The target is a resolvase/invertase-type recombinase catalytic domain-containing protein from Pseudonocardiaceae.

Target sequence: MKIRDRVIPVGQTLRVHVLPSAIKNAGKPRVYGYVWGTAQDENQDLLTCWTFDHGWLLSKVFHDDQPGFGPGMTALLDTLRTTDVHAVVVPIRDRYAQAIARRIERSGTSCLVVPG

Starting binder, the first reference: SPKVFKITVNDAKWVRIKVKEFSLVIDIRLEKLKDGSFKLSVIVYKEDDKGKLKEIGKHEAILTPDVQAAEFTVGKKDPYTVIIYNENPN

Computed backbone of the complex, before any changes:
């Protein structure tokens, strides 16, 4: 098997949402999202639609395979130490949502569990 | 209803999305900057019955480590909002 040259460019993955609505207000509060498990894509789409409808900018979504453990939660908590956001949003979909929300709130930032 | 696309873009190369349900064509370009941030460029067109494209919006944004999303509205009569996330910023 041939080993590829390390200078070959690596592509970026973009998630693009197209919504048949105008932005509802300028100067939206910024929020972060946190999703986990096998439904991460579905949950990110849920959070995107919910925050859009509520007039918030979902500016970054952190991801883990296991709820509350892993590089996603670590990066989120590290970021919250130096960055003010209006809230963190998490999906309600499983029994870990409330425990995760409480952990995030103990770091000093409001956390909302998004229905759906 | 919202439409969602996952695409791979190479550094500084344009990629085209066709959103048939809305008769839109979206050209997207992402350029990695020296400081590790990204410059996002987007052109949105409306496609007519004959396949001709009319530019209806253009947007540029800088994606920083703590803001990896861009959001903007195009169109006057029938507005559309485009939201773009960079999912692997490192």
């Amino acid at each position: 098997m041939k080993i590829r040259d390390r200078v070959i460019p690596v592509g970026q993955t973009l998630r693009v949402h197209v919504l048949p609505s105008a932005i509802k207000n300028a100067g939206k509060p910024r929020v972060y999202g946190y999703v986990w498990g096998t439904a991460q894509d579905e949950n990110q789409d849920l959070l995107t639609c919910w925050t859009f409808d509520h007039g918030w900018l979902l500016s970054k979504v952190f991801h883990d395979d296991q709820p509350g453990f892993g590089p996603g939660m670590t990066a989120l908590l590290d970021t919250l130490r130096t960055t003010d956001v209006h809230a963190v949003v998490v999906p309600i979909r499983d029994r870990y949502a409330q425990a995760i929300a409480r952990r995030i709130e103990r770091s000093g930032t409001s956390c909302l569990v998004v229905p759906g | 209803s919202p439409k969602v696309f996952k695409i791979t873009v190479n550094d500084a190369k344009w990629v085209r999305i066709k959103v048939k349900e809305f008769s839109l064509v979206i050209d997207i370009r992402l350029e990695k900057l020296k400081d590790g941030s990204f410059k996002l460029s987007v052109i949105v067109y409306k496609e007519d019955d004959k396949g001709k494209l009319k530019e209806i919006g253009k947007h540029e944004a800088i994606l920083t480590p703590d803001v990896q999303a861009a959001e903007f509205t195009v169109g006057k009569k029938d507005p559309y909002t485009v939201i773009i996330y960079n999912e692997n910023p490192n």

All structures and binding effects described here are inferred by computation, and none is measured.

## Design 1

What does P2V+Y80H do to the starting binder? It is predicted to strengthen binding, and this design becomes the reference. Binder P2 touches target L19, whereas V2 also reaches target H17 and C49. Binder H80 keeps the tyrosine's contact with target P20 and adds L19. Fuller packing around L19 may explain the gain, though neither mutation is tested alone.

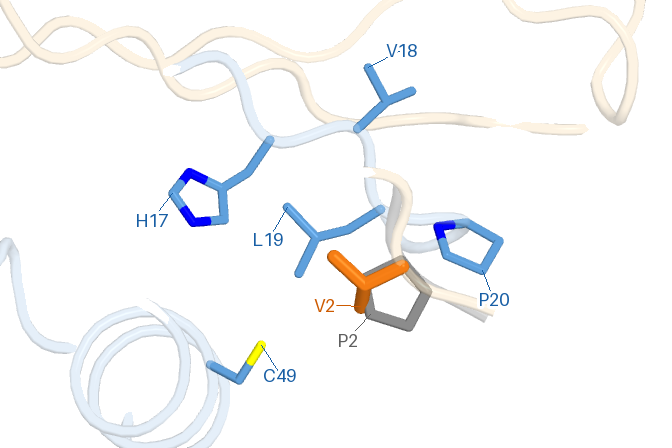
P2V near target H17, L19 and C49, with the old side chain gray, the new one orange and target residues blue. The close-ups each come from a single predicted structure, whose polar contacts are dashed; only those that persist from model to model count as bonds in the text.

## Design 2

How does T81A+E87L compare with the reference? Predicted binding is reduced, so the pair is dropped. Binder T81 hydrogen-bonds through its hydroxyl to the backbone of target S21 and I23, which alanine cannot do. Binder L87 still lies against target T13 and R15 but gives up the glutamate's salt bridge to R15. Either polar loss could contribute.

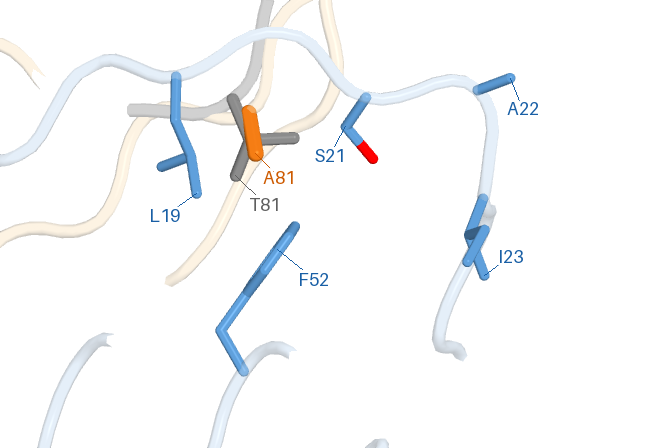
T81A beside target L19, S21, I23 and F52.

## Design 3

What follows from D66S+T81F? The calculation disfavors it, and the reference stays. In the reference, the backbone of binder D66 hydrogen-bonds to target Y32, while binder T81 fits against target I23 and F52. The variant cannot be placed reliably, so its contacts are unknown. Phenylalanine lacks threonine's hydroxyl and may also crowd the site.

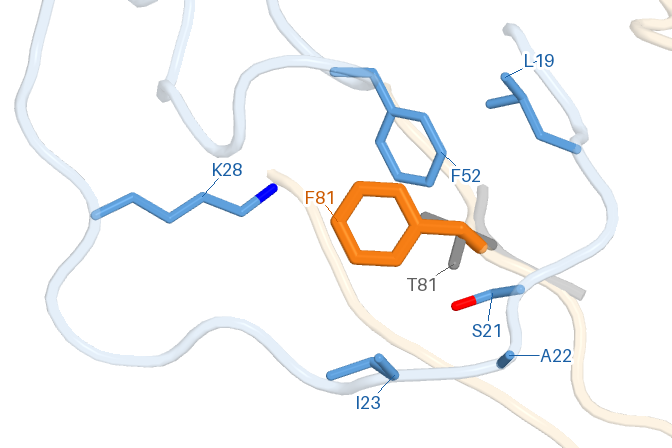
T81F among target S21, I23, K28 and F52.

## Design 4

Does F22V+E71S change predicted binding? It is expected to weaken binding and is not kept. Binder F22 covers target V18 and P20, but the smaller valine makes no lasting contact. Binder S71 only grazes target L57, losing the glutamate's packing against target I23 and salt bridge to K28. Both side chains shrink, so lost surface coverage is a plausible cause.

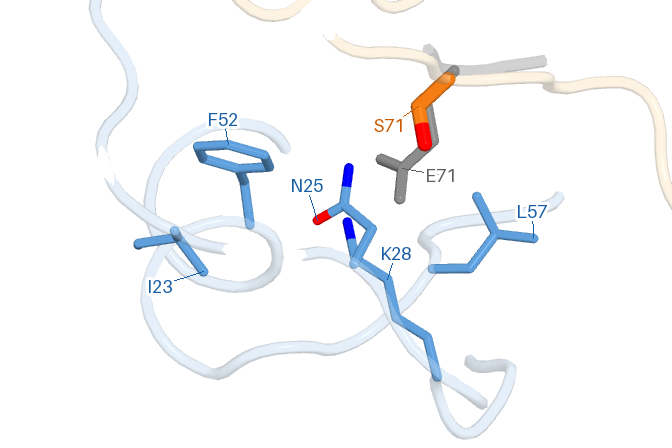
E71S with target I23, K28 and L57.

## Design 5

Where does I7V+E71P leave the binder? Predicted binding is essentially unchanged, and the reference is retained. Binder V7 keeps the backbone hydrogen bond to target L14 but no longer packs against it. Binder P71 touches target L57 while losing I23 and the K28 salt bridge. These losses do not explain the level result, but they suggest that the bridge is dispensable.

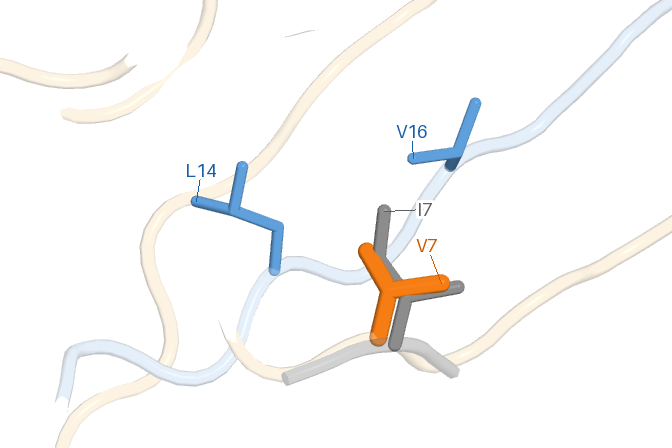
I7V next to target L14 and V16.

## Design 6

What is the effect of V9S+E87L? The pair is predicted to weaken binding and is discarded. Binder V9 rests on target Q12 and L14, whereas S9 hydrogen-bonds to the backbone of target V10. Binder K3 also switches backbone partner from target V18 to V16, suggesting that the binder's first strand slips out of register. Binder L87 again lacks the salt bridge to target R15.

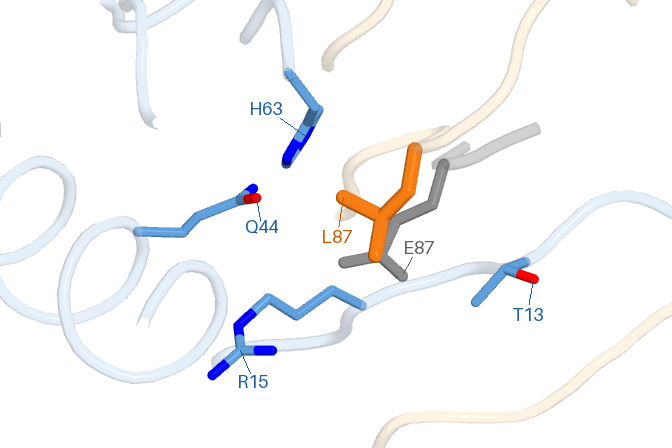
E87L near target T13, R15, Q44 and H63.

## Design 7

How does F22L+I84Q fare? It is disfavored by the calculation, leaving the reference in place. Binder F22 ordinarily meets target V18 and P20, and binder I84 meets target L14 and V16. No dependable pose emerges for the variant. Polar glutamine probably suits those hydrophobic neighbors poorly, and leucine may not replace the aromatic ring's coverage.

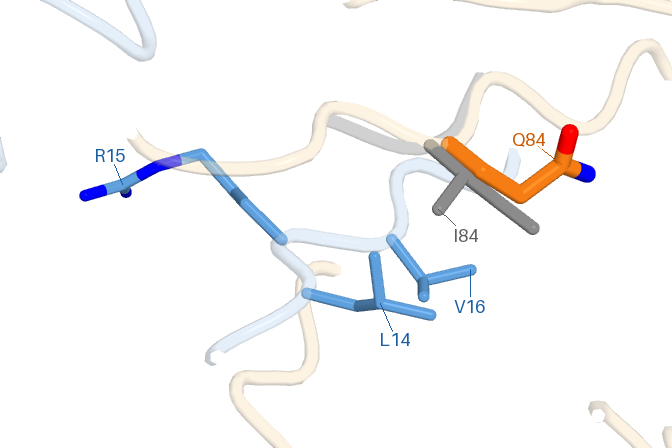
I84Q alongside target L14, R15 and V16.

## Design 8

What happens with H80Q+T81L? Predicted binding is greatly reduced, and neither mutation is kept. The contacts at stake are those of binder H80 with target L19 and P20, and of binder T81 with the backbone of target S21 and I23. The new arrangement is uncertain, but leucine, like alanine and phenylalanine, cannot supply threonine's side-chain hydrogen bonds.

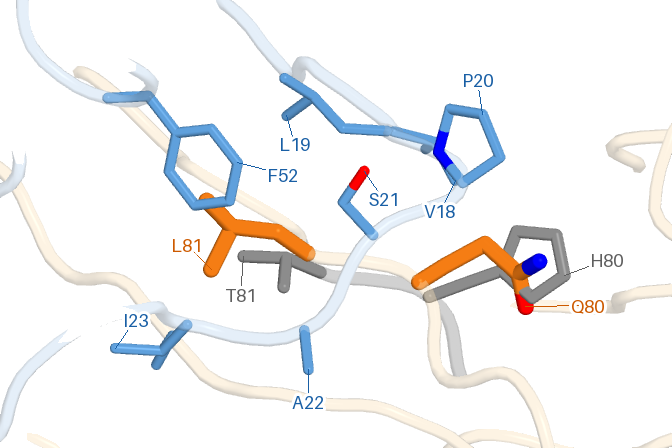
H80Q+T81L laid onto the reference pose, with target L19, P20, S21 and I23.

## Design 9

How does the calculation treat V82S+Y85Q? It strongly disfavors the pair, so the reference stands. Binder V82 only brushes target V16 and H17, while binder Y85 lies against target H17, T48 and L58 and hydrogen-bonds to the L58 backbone. With no trustworthy pose, the cause is unresolved. Removing the ring may matter, or serine at 82 may unsettle the binder's own strand.

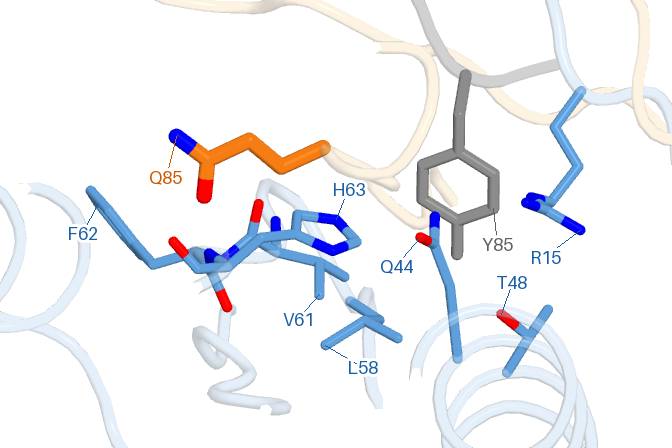
Y85Q overlaid on the reference pose, near target R15, T48 and L58.

## Design 10

What comes of P79G+T81I? It is predicted to weaken binding and is set aside. Binder P79 touches target A22 and shares a backbone hydrogen bond with S21, close to where binder T81 attaches. The variant's placement is unreliable. Glycine may loosen the loop, and isoleucine preserves threonine's branching without its hydroxyl.

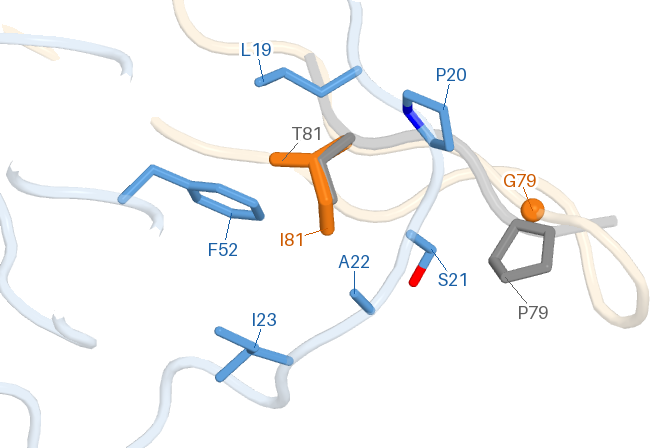
P79G+T81I beside target S21, A22, I23 and F52.

## Design 11

Does S1G+V9A shift the prediction? Computed binding stays about the same, and the reference is not replaced. Binder residue 1 hardly engages target V18 and P20 in either form. Binder A9 loses packing against target Q12 but keeps the backbone bond to it and the contact with L14. A small nonpolar side chain appears sufficient here.

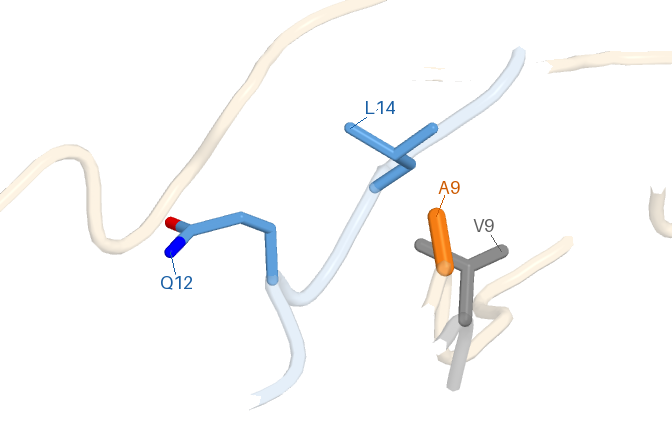
V9A with target Q12 and L14.

## Design 12

What is expected of V4Q+F38T? Predicted binding falls sharply, and the pair is dropped. In the reference, binder V4 sits against target H17 and D45, and binder F38 against target Q12. The variant has no reliable pose to explain the fall. Both mutations make hydrophobic strand residues more polar, which could disturb either the interface or the binder's fold.

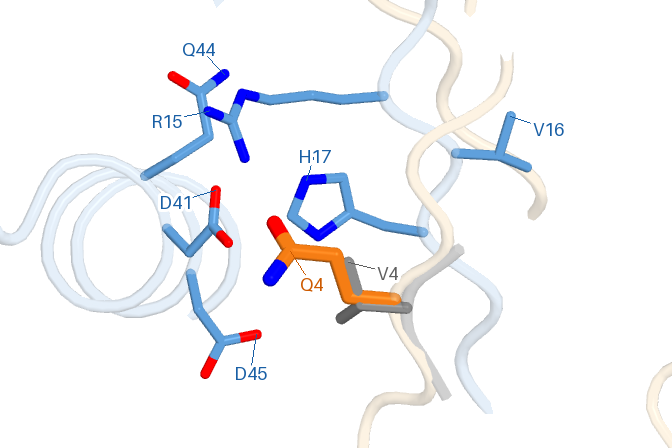
V4Q near target R15, H17 and D45.

## Design 13

How does F38G+D66H compare? The calculation heavily disfavors it, so the reference remains. Whether binder H66 preserves the aspartate's backbone bond to target Y32 is unknown, because the modelled complex is uncertain. Glycine at binder position 38 removes the side chain that meets target Q12, and its flexibility may destabilize the strand.

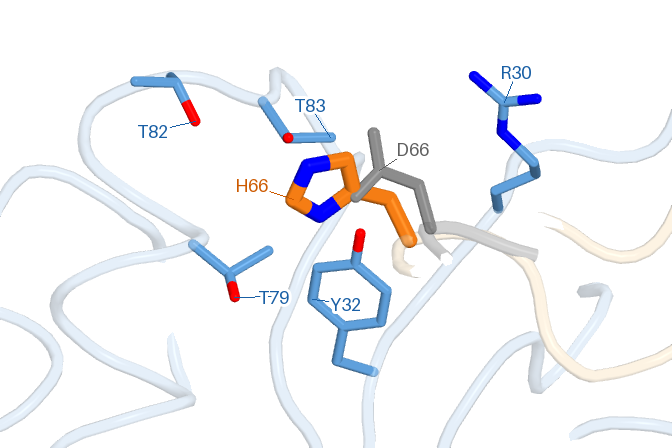
D66H among target R30, Y32 and T83.

## Design 14

What does N86D+N88S do? It is predicted to weaken binding greatly and is not carried forward. Binder N86 contacts target L14, while binder N88 rests on target Q12 and T13 and hydrogen-bonds to the T13 backbone. The new contacts cannot be assigned with confidence. One possible cost is placing a negative charge against hydrophobic L14.

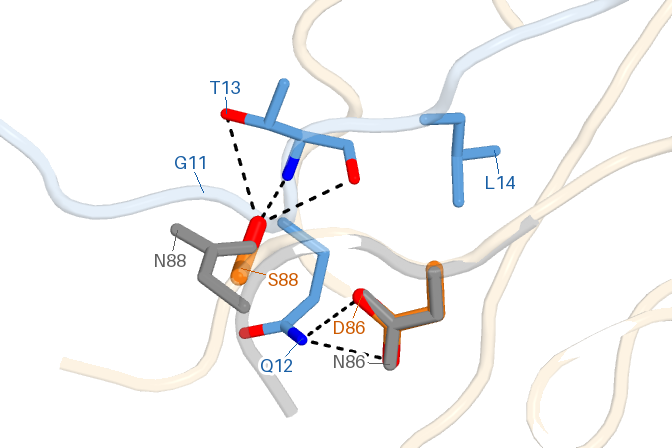
N86D+N88S beside target G11, Q12, T13 and L14.

## Design 15

What results from F38V+Y85N? Predicted binding is greatly improved, making this the new reference. Binder V38 loses the contact with target Q12. Binder N85 keeps the backbone bond to target R15 but sheds the tyrosine's contacts with target H17, T48 and L58.

Elsewhere, binder L30 gains target L14, binder I83 gains target T48, and binder K6 moves its packing from target R15 to T13. Removing bulky rings may let the surfaces settle together, although the contacts explain so large a gain only partly. Neither mutation can take sole credit, and the earlier pairs containing F38T, F38G or Y85Q show that shrinking these residues is no guarantee.

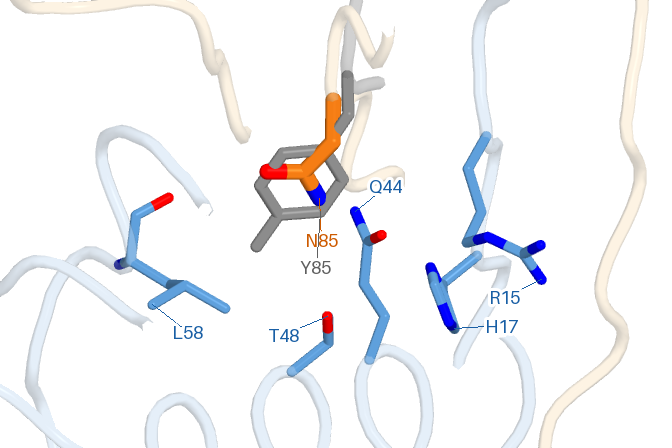
Y85N with target R15, H17, T48 and L58.

## Design 16

How does the reference respond to N86H+N88D? Predicted binding is about unchanged, so neither mutation is adopted. Binder H86 preserves the asparagine's hydrogen bond to target Q12 and contact with L14, and adds packing against Q12. Binder D88 loses its hold on target Q12 and T13. The gain and loss may cancel, or both may matter little.

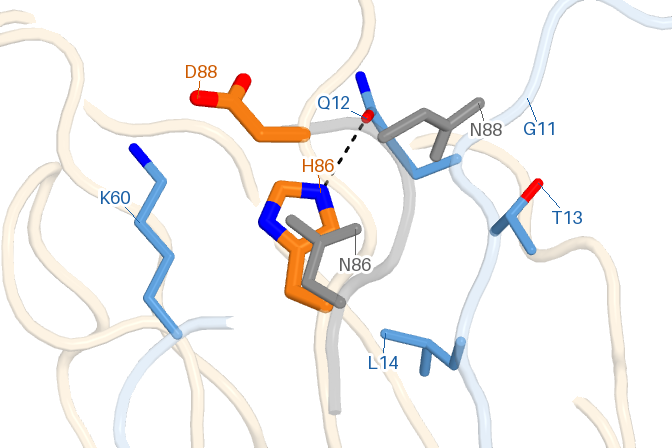
N86H+N88D near target Q12, T13 and L14.

## Design 17

Where does E71Q+E87L lead? The calculation favors it, and it becomes the reference. Binder Q71 stays against target I23 and L57 without the K28 salt bridge. Binder L87 loses the bridge to target R15, but retains packing against T13 and R15, reaches Q44, and removes a negative charge near target D41.

Packing and reduced repulsion may outweigh the bridges, since water competes for charged groups. The result also hints that T81A and V9S drive the predicted losses in designs 2 and 6, though E87L is never tested alone.

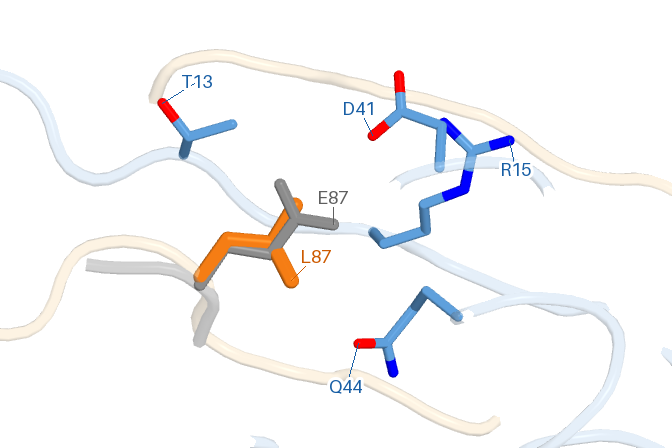
E87L among target T13, R15, D41 and Q44.

## Design 18

What is the outcome of V67N+N85S? The pair is predicted to strengthen binding, and both mutations enter the reference. Binder V67 only skims target R30 and S59, whereas N67 settles against R30, and the backbone of binder D66 gains a hydrogen bond to that arginine. Binder S85, like N85, bonds through its backbone to target R15. A better-seated loop is a plausible explanation, but serine may contribute too.

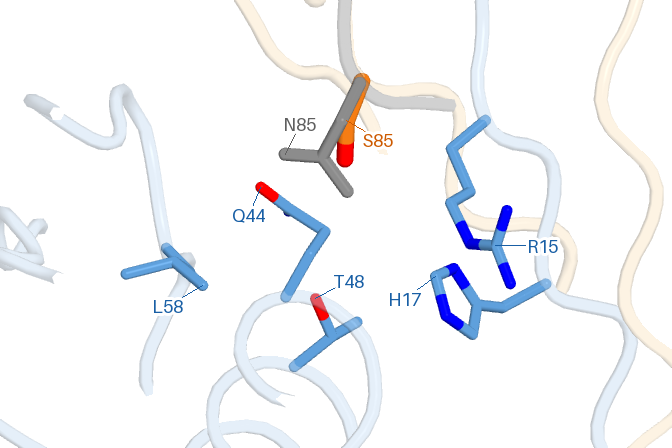
N85S beside target R15, H17, T48 and L58.

## Design 19

How does N86F+N88S fare? Predicted binding is reduced, and the reference holds. Binder F86 adds target Q12 to the existing L14 contact. Binder S88 trades a faint contact with target Q12 and T13 for hydrogen bonds to Q40 and V61. Meanwhile, binder D66, H80 and L87 lose contacts with target T83, L19 and Q44, respectively. The local gains may come at the expense of the wider fit.

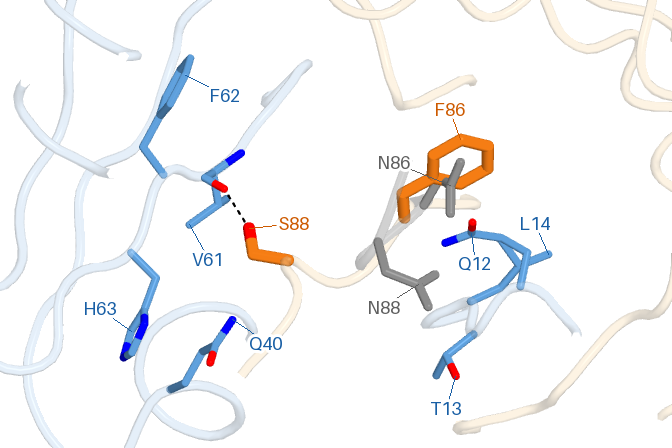
N86F+N88S with target Q12, L14, Q40 and V61.

## The resulting binder

Design 18 is the best overall, with predicted binding greatly improved over the start. It carries P2V+F38V+V67N+E71Q+Y80H+Y85S+E87L.

Final sequence: SVKVFKITVNDAKWVRIKVKEFSLVIDIRLEKLKDGSVKLSVIVYKEDDKGKLKEIGKHEAILTPDNQAAQFTVGKKDPHTVIISNLNPN

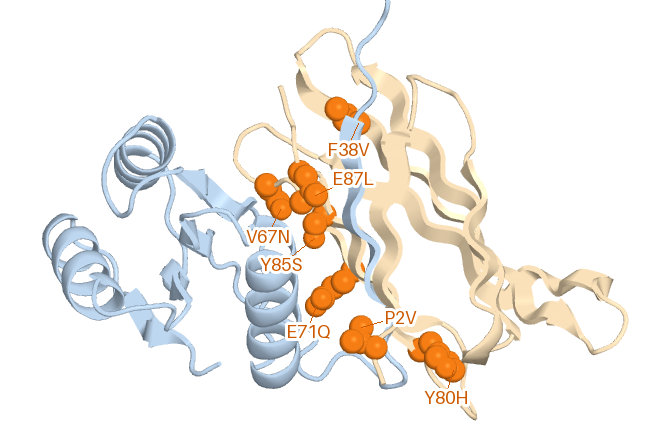
The whole final complex, with the target pale blue, the binder pale orange and side chains that differ from the start as orange spheres.

The predictions favor a binder that holds the target's Q12 to S21 segment between two strands. Binder K3, F5, I7 and V9 supply backbone hydrogen bonds on one side, with P79, T81, I83, S85 and L87 on the other. Nonpolar side chains surround this pairing: binder I7, V9, L30 and I84 cover target L14, binder V2 and I83 meet target L19, and binder F22 covers target V18 and P20.

Because the mutations come in pairs, individual preferences remain inferences. On the binder, the calculations favor threonine at 81, whose hydroxyl reaches the target backbone, with histidine beside it at 80. They also favor valine at 38 together with a small polar residue at 85, and valine or alanine at 9. Uncharged Q71 and L87 are preferred together over salt-bridging glutamates, and N67 suits the loop facing target R30.

The predictions argue against replacing binder T81, shrinking F22, or putting glycine or threonine at 38. Designs with polar residues at binder positions 4, 9, 82 or 84 are also disfavored, as are those pairing N88S with aspartate or phenylalanine at 86. Above all, they favor side chains that keep the strands in register and closely fitted to the target.